Target, a CopG family transcriptional regulator from the Terrabacteria group (possibly just one domain of it): MTKRTEPSILQNFDTEIAELIAKNRGISIMDALRIFLASKTHEMLENDEMKLWYFSPLAVFDMWENEEATGDPGNSLYLRGDEIE

Starting antibody Fv: VH: QVQLPESGPRLVKPSETLSLTCSVSGESINGRYASWTWIRQHPGKGLEWIGNINYIESAYYSPSLKTRLTISIDTSKNQFYLRLNSATAADTAVYYCARVGLLPAKKGGRFDAMDVWGQGTTVTVSS VL: DIVMTQSPLSLPVTPGEPASISCRSSQSLDDGGGNYLLDWYLQKPGQSPQLLIYLASNRFSGVPDRFSGSGSGTYFTLKISRVEAEDVGVYYCMQTLFGLPTFGQGTKVEIK

Predicted complex (target, then binder):
């Protein structure tokens, strides 16, 4: 049974990420929020088992930017599992 | 070599605005994978995180200072700034700027850490 | 706020001997992937802080291998296998959960 991330934590991240998207894309915060809530990145954030809420809002925003660019939030440098060295 | 010298007035009168500049050299301040932080240290005390600003100019602030604090960036000068309004004696501290860089983890991925620090500048708030 | 508690607050050491500093957090720092969001800094006398260890156990570039970090969950340790005179200063742990860092109160290491 997948545990949902705590609602107060999600609300903080939803607000912060929507502000980053709105500023980065030059769109309203309401449009940015709709885009983010529909994203795979948000779905991952909602899954408490993944603990993405341990990251900063900027790191989660990078995951979303990678989703938009490539279709896969896992291409973010914060998440890539490749050997770094 | 990334260097982060802080500058600004060393003496600030109570109720006035404390204003500091961090000049970044050796790296562009508008890079996607770095962010820029202010930290302070009160006399004889430990470190206190103040706030951070990123390449898209979104700032995050310590809750205790948020109502008085503005952090801003000027990419053309490669500088970022601290403004703390309504200064009191309690704001007397050494102020550091720091780079938050992206460091590799052994298990994969990369994580933020304050990997470069300025030398610090002492600000006294006194009549 | 996540409270970080260091022990001891003062640690007199003899050069050549090992030293150990602990740090306890008010909540787990486990990121779900086996990483612990805890960093260690050293502030030598008259200097700015410098990064020693990140993610509990990763030694930052240029840090001597006599420094090691370990721990999990809410309890973390920094060890110096053989203390040298240049290792004196104040050591801080710091958590980075949610992008809102908080520091421990510091451990002052000084020569006996």
């Amino acid at each position: 049974m997948t545990k949902r991330t705590e609602p107060s934590i999600l609300q903080n991240f939803d607000t912060e990420i929507a502000e980053l998207i709105a500023k980065n894309r030059g769109i309203s915060i309401m449009d940015a929020l709709r885009i983010f809530l529909a994203s795979k990145t948000h779905e991952m954030l909602e899954n408490d088992e993944m603990k993405l809420w341990y990251f900063s809002p900027l790191a989660v925003f990078d995951m979303w930017e990678n989703e938009e660019a490539t279709g896969d939030p896992g291409n973010s440098l914060y998440l890539r599992g490749d050997e770094i060295e | 070599q990334v260097q982060l010298p802080e500058s600004g007035p060393r003496l600030v009168k109570p109720s006035e605005t404390l204003s500091l500049t961090c000049s970044v050299s050796g790296e562009s301040i508008n890079g996607r994978y770095a962010s820029w932080t202010w930290i302070r240290q009160h006399p004889g005390k430990g470190l206190e995180w103040i706030g951070n600003i990123n390449y898209i100019e979104s700032a995050y602030y310590s809750p205790s200072l948020k109502t008085r604090l503005t952090i801003s960036i000027d990419t053309s000068k490669n500088q970022f700034y601290l403004r703390l309004n309504s200064a009191t004696a309690a704001d007397t501290a050494v102020y550091y700027c720091a780079r938050v860089g992206l460091l590799p983890a052994k298990k994969g991925g990369r994580f933020d850490a304050m990997d470069v620090w300025g030398q610090g500048t002492t600000v006294t708030v006194s009549s | 706020d996540i409270v970080m508690t260091q022990s001891p607050l003062s640690l007199p050491v003899t050069p050549g001997e090992p030293a150990s500093i602990s740090c306890r957090s008010s909540q787990s720092l486990d990121d779900g992937g086996g990483n612990y969001l805890l960093d260690w800094y050293l502030q030598k006398p008259g200097q700015s802080p410098q990064l020693l260890i990140y993610l509990a156990s990763n030694r930052f570039s240029g840090v001597p291998d006599r420094f090691s970090g370990s721990g999990s969950g809410t309890y973390f340790t920094l060890k110096i296998s053989r203390v040298e005179a240049e290792d004196v200063g104040v050591y801080y742990c710091m958590q980075t959960l949610f992008g809102l860092p908080t520091f421990g109160q510091g451990t002052k290491v000084e020569i006996k």

Binder residues carry the prefix HC (heavy chain) or LC (light chain), and unprefixed residues belong to the target. Numbering runs sequentially along each chain, without an antibody scheme. Every structure here is a prediction, and the binding verdicts come from scoring those modelled interfaces, not from measurements.

The site spans several helices and loops. HC CDR2 lies against L20, K23, N24, P57, L58 and F61, while HC CDR1 reaches the acidic pair D62 and E65. HC CDR3 follows the loop from L77 to R80, and the light chain meets W53 and Y54. Each trial modifies the baseline, meaning the best design so far.

Trial 1 combines HC R110H, LC N35Y and LC G99N, and the result is a better predicted binder. HC H110 keeps the arginine's backbone hydrogen bond and packing with L77, adds hydrogen bonds to the backbone of L77 and R80, and rests on D82 instead of I84. LC N99 settles against S56 and P57, where glycine only grazed S56. LC Y35 makes no lasting contact, and LC F98 loses a backbone bond to Y54. The gain can't be assigned to one swap, and all three enter the baseline.

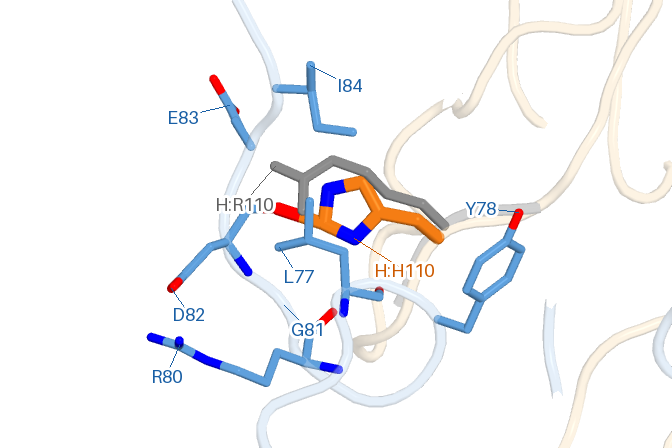
HC R110H beside L77, R80, D82 and I84, with the old side chain in gray, the new one in orange and target residues in blue. In every panel, a dashed line is a polar contact in that particular model; the description keeps to bonds found in a majority of the models.

Trial 2, HC R32M, is far inferior by the score. The arginine in CDR1 forms salt bridges with D62 and E65, and with methionine there the model finds no convincing way to dock the antibody. Methionine is long but neutral, so the positive charge is probably what this acidic patch needs.

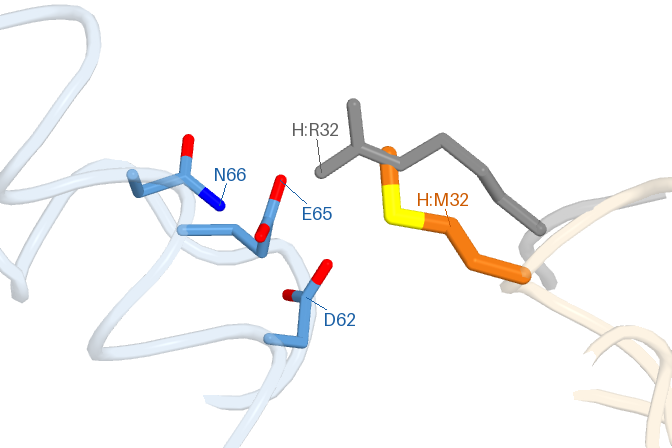
HC R32M with D62, E65 and N66.

Trial 3 pairs LC D31Q with LC G33I and comes out superior by the score. The aspartate in CDR1 only brushes M50, K51 and Y54, whereas the longer, neutral glutamine lies against the Y54 ring. LC I33 has no stable contact, and LC F98 slips off Y54. Extra reach is a plausible explanation, though the isoleucine could also shape the loop. Both swaps are kept.

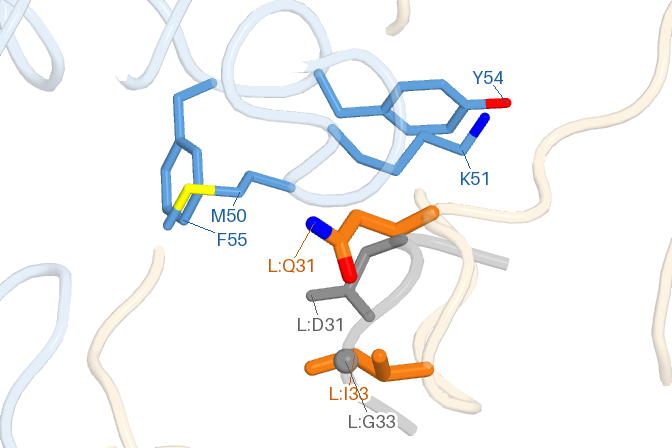
LC D31Q and LC G33I near M50, K51, Y54 and F55.

With HC S58T and HC F111Y, trial 4 yields a better predicted binder. Threonine adds a methyl group and packs against L20, which serine hardly reached, while HC Y33 gains a hydrogen bond to D62. There are losses too: HC Y111 gives up the phenylalanine's contact with F55, and the hydrogen bonds from HC D112 to S56 and LC D30 to Y54 disappear. The gains apparently outweigh them, and the pair joins the baseline.

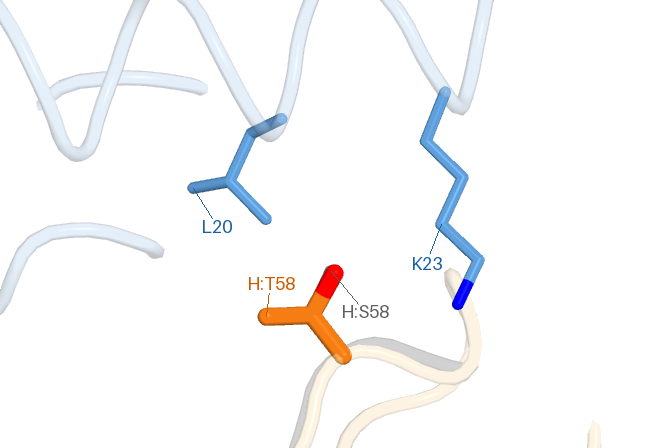
HC S58T next to L20 and K23.

Trial 5 tries HC T58D and LC F98W, giving a poorer predicted binder. HC D58 still touches L20 and forms a salt bridge with K23, but it also sits near the negative charge of E19, which may cancel the benefit. LC W98 meets I9 and W53 just as phenylalanine does, so the larger ring finds no new partner. Either swap could be responsible, and neither is kept.

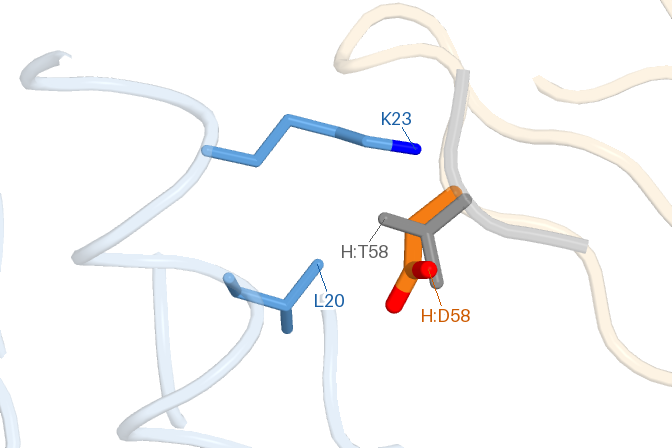
HC T58D with L20 and K23.

In trial 6, HC Y55M is inferior by the score. The CDR2 tyrosine rests on L58, but methionine finds no steady partner. The bonds from HC R32 to E65, HC Y33 to D62 and LC S28 to Y54 also go, although LC Q31 gains one to the K51 backbone. The rigid ring may help seat the neighboring loops.

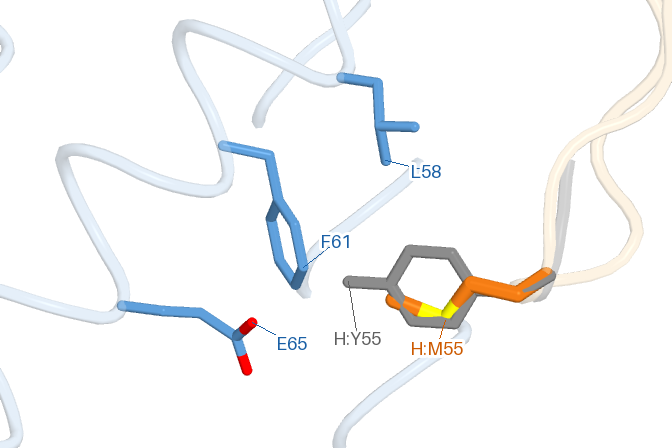
HC Y55M near L58, F61 and E65.

HC I56F makes trial 7 a much poorer predicted binder. Isoleucine nestles among L20, K23, N24 and F61. Phenylalanine keeps those partners, adds L58 and makes a backbone hydrogen bond to K23, yet HC E57 loses its own bond to K23 and HC T58 leaves L20. The bulkier ring seems to win its contacts by displacing the rest of CDR2.

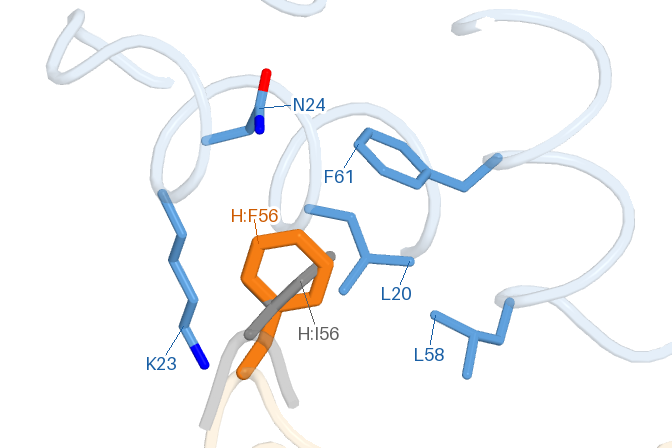
HC I56F among L20, K23, N24, L58 and F61.

Trial 8 introduces LC G34D, which is superior by the score and carries forward. Neither glycine nor aspartate holds a contact with the target here. The difference appears along the loop, where LC Q31 now hydrogen-bonds to the backbone of M50 and K51. Replacing a flexible glycine may favor a CDR1 shape that positions this glutamine well.

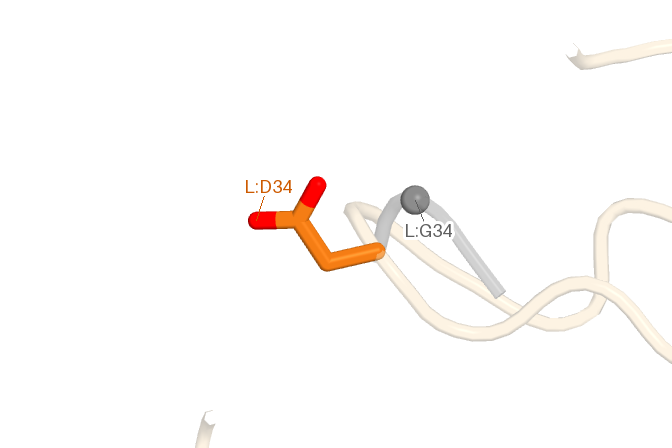
LC G34D, with no target residue close enough to draw.

Trial 9, HC Y60F, is about level by the score. Without its hydroxyl, the ring still packs on P57 and also touches E16, while HC G109 picks up a backbone bond to R80. The hydroxyl looks dispensable, but removing it brings no clear gain, so the baseline keeps tyrosine.

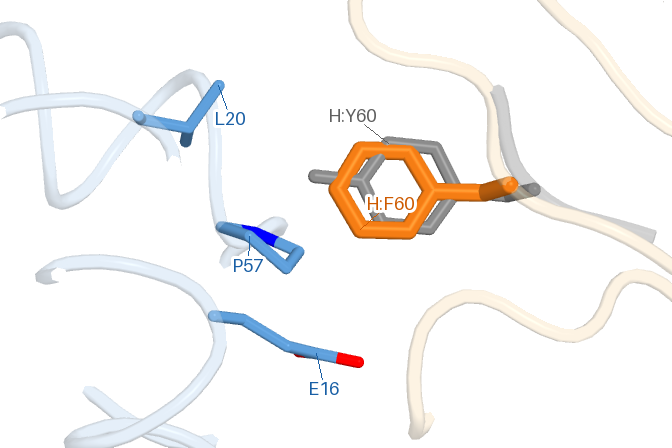
HC Y60F beside E16, L20 and P57.

For trial 10 the swap is LC L97F, and it gives a poorer predicted binder. The CDR3 leucine touches both W53 and Y54, but phenylalanine retains only Y54. LC I33 gains contact with Y54, while HC Y60 leaves P57 and the bonds from HC Y33 to D62 and LC S28 to Y54 vanish. A flat ring perhaps fits less well here, shifting both chains.

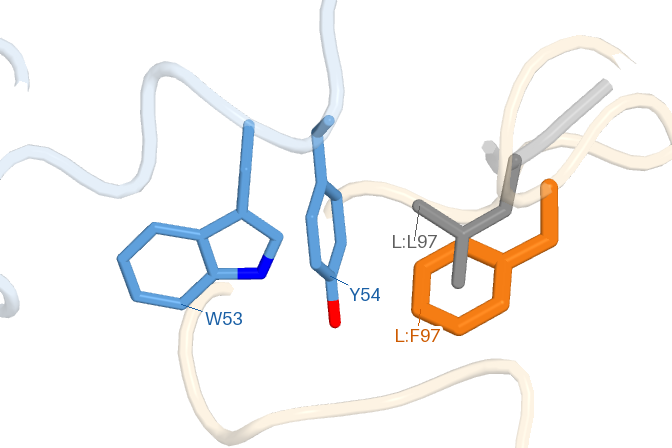
LC L97F against W53 and Y54.

Trial 11 brings together HC Y60S and HC G109P and is far inferior by the score. Serine gives up the ring's contact with P57, and LC Q31 loses its bond to M50. Proline packs on Y78 and L79, which glycine only skimmed, and HC H110 gains contacts with R80 and G81. Losing the ring is a plausible cause, since phenylalanine is tolerated there, but proline could also strain CDR3.

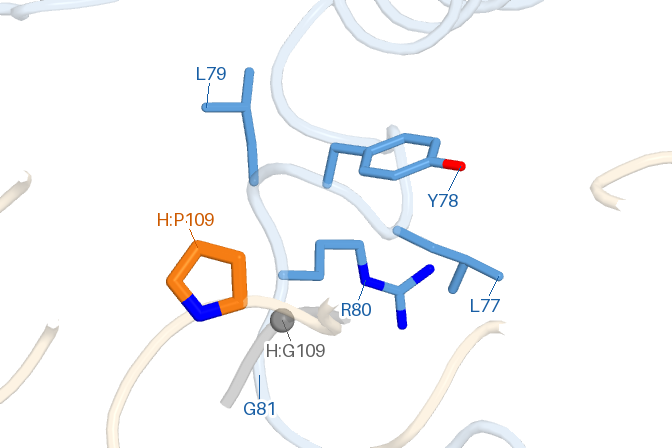
HC G109P along the stretch from L77 to G81.

LC D30E and LC F60L leave predicted binding essentially unchanged in trial 12. LC E30, like the aspartate, only grazes K51 and Y54, and neither side chain at LC 60 engages the target. LC Q31 loses its bond to K51 at no evident cost. The baseline stays as it is.

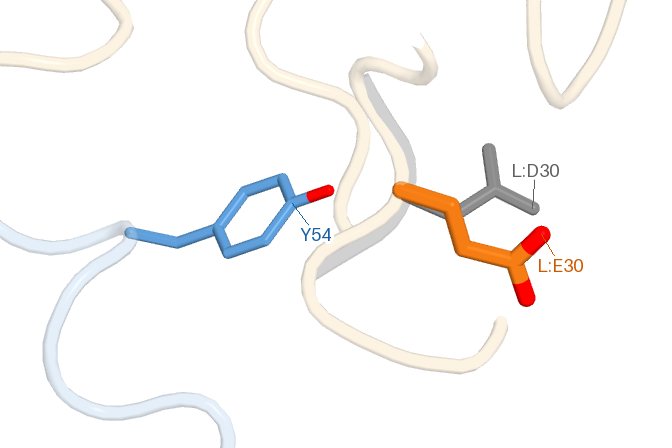
LC D30E near Y54.

Trial 13 makes the swaps HC Y55N, HC I56P and HC T58E, producing a much poorer predicted binder. No reliable pose emerges. In the baseline, these CDR2 residues cover L58, L20 and F61, among others. The swaps remove a ring, constrain the backbone and add a negative charge all at once, so their effects can't be separated.

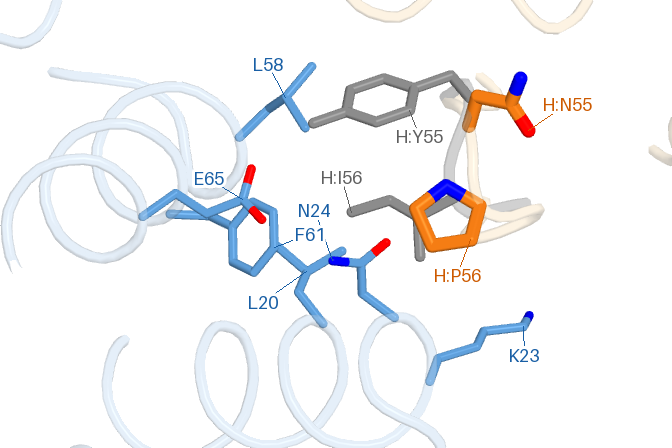
HC I56P and HC Y55N overlaid on the earlier design's pose, near L20, K23, N24, L58, F61 and E65.

In trial 14, HC D112I with LC N99A is far inferior by the score. The HC CDR3 aspartate packs against Y78 and hydrogen-bonds to it, while LC N99 rests on P57. Isoleucine's side chain cannot make that bond, and alanine has less reach than asparagine. Either loss might explain why the model can't place this variant with confidence.

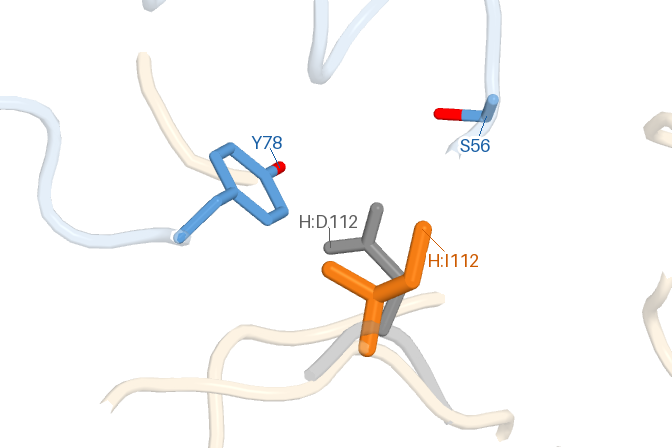
HC D112I overlaid on the earlier design's pose, with S56 and Y78.

Trial 15 combines HC I56Q, HC E57G and LC Q31D, and it is a far poorer predicted binder. Again the docking is uncertain. Glutamine puts a polar group by L20 and F61, and glycine may loosen the backbone that bonds to K23. The return to LC D31 removes a side chain that bonds to M50 and K51 and lies on Y54 and F55. Any of these could contribute.

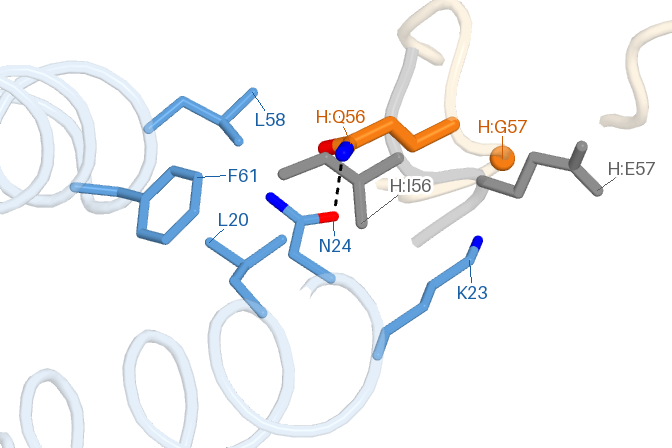
HC I56Q and HC E57G with L20, K23, N24, L58 and F61.

The swaps in trial 16, HC Y55L and HC L102T, are greatly inferior by the score. The baseline packs HC Y55 on L58 and HC L102 on L77 and Y78, whereas the variant has no dependable pose. Threonine offers less nonpolar surface than leucine and may share the blame. Still, methionine, asparagine and leucine at HC 55 all appear in poorer designs, which suggests the ring matters.

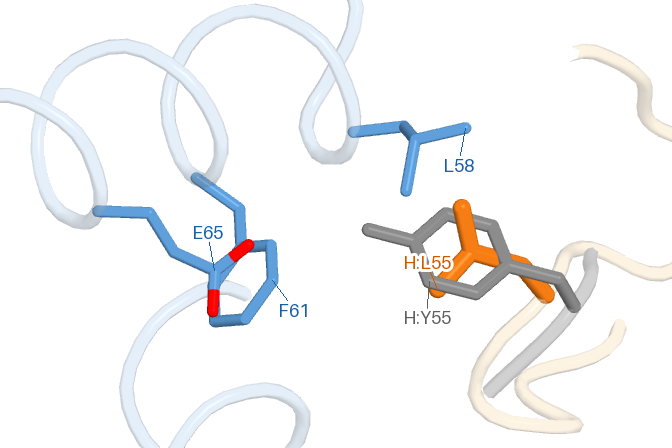
HC Y55L overlaid on the earlier design's pose, near L58, F61 and E65.

Trial 17 tests HC D112F alone and gives a much poorer predicted binder. Phenylalanine can't reproduce the aspartate's hydrogen bond to Y78, and no trustworthy complex is predicted. Together with the isoleucine variant, this points to a need for a small polar group here, even though the partner is aromatic.

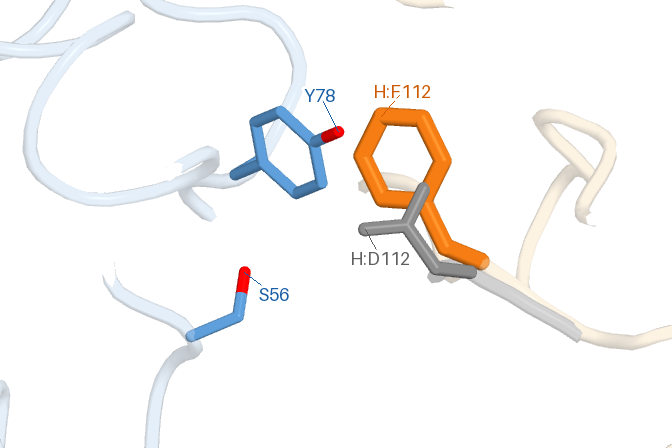
HC D112F overlaid on the earlier design's pose, beside S56 and Y78.

Trial 18, HC Y33W, is inferior by the score. Like the CDR1 tyrosine, tryptophan hydrogen-bonds to D62 and packs on D62, L77 and Y78. The contacts don't explain the drop.

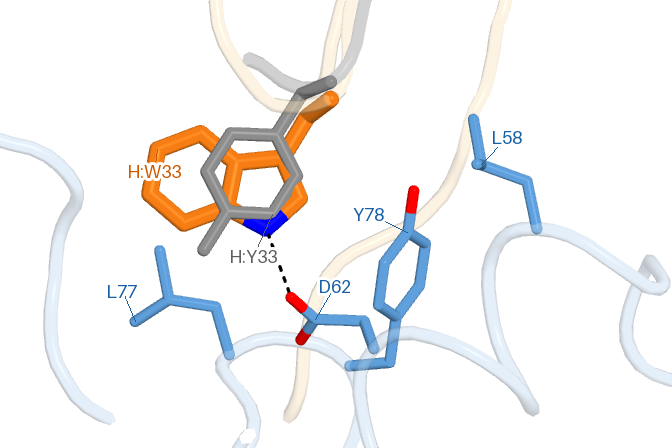
HC Y33W among L58, D62, L77 and Y78.

The best design overall is the baseline set in trial 8. It carries HC S58T, HC R110H and HC F111Y, plus LC D31Q, LC G33I, LC G34D, LC N35Y and LC G99N. It is a far better predicted binder than the start, with a confidently modelled interface in which LC Y35 also packs on F55.

Final design: VH: QVQLPESGPRLVKPSETLSLTCSVSGESINGRYASWTWIRQHPGKGLEWIGNINYIETAYYSPSLKTRLTISIDTSKNQFYLRLNSATAADTAVYYCARVGLLPAKKGGHYDAMDVWGQGTTVTVSS VL: DIVMTQSPLSLPVTPGEPASISCRSSQSLDQGIDYYLLDWYLQKPGQSPQLLIYLASNRFSGVPDRFSGSGSGTYFTLKISRVEAEDVGVYYCMQTLFNLPTFGQGTKVEIK

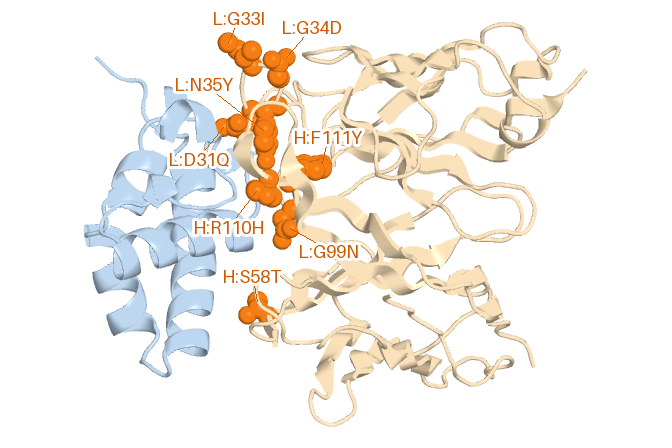
The whole final complex, with the target in pale blue, the binder in pale orange and side chains that differ from the start as orange spheres.

For this target, the predictions favor two charged anchors: a positive HC R32 facing D62 and E65, and a small acidic HC D112 hydrogen-bonded to Y78. Between them, tyrosine at HC 33 bridges D62 and the L77 loop, which HC L102 and HC H110 also hold. The L20, L58 and F61 surface suits tyrosine at HC 55, a branched nonpolar isoleucine at HC 56 and a compact threonine at HC 58. P57 is well served by either aromatic ring tried at HC 60, alongside LC N99.

Around W53 and Y54, the predictions favor LC L97, LC F98 and a glutamine at LC 31 that reaches the target backbone, apparently helped by aspartate at LC 34. They disfavor nonpolar replacements for the anchors, loss of the HC 55 ring, and larger rings at HC 33, HC 56 or LC 97. An acid near E19 also deserves caution, though it is never tested alone.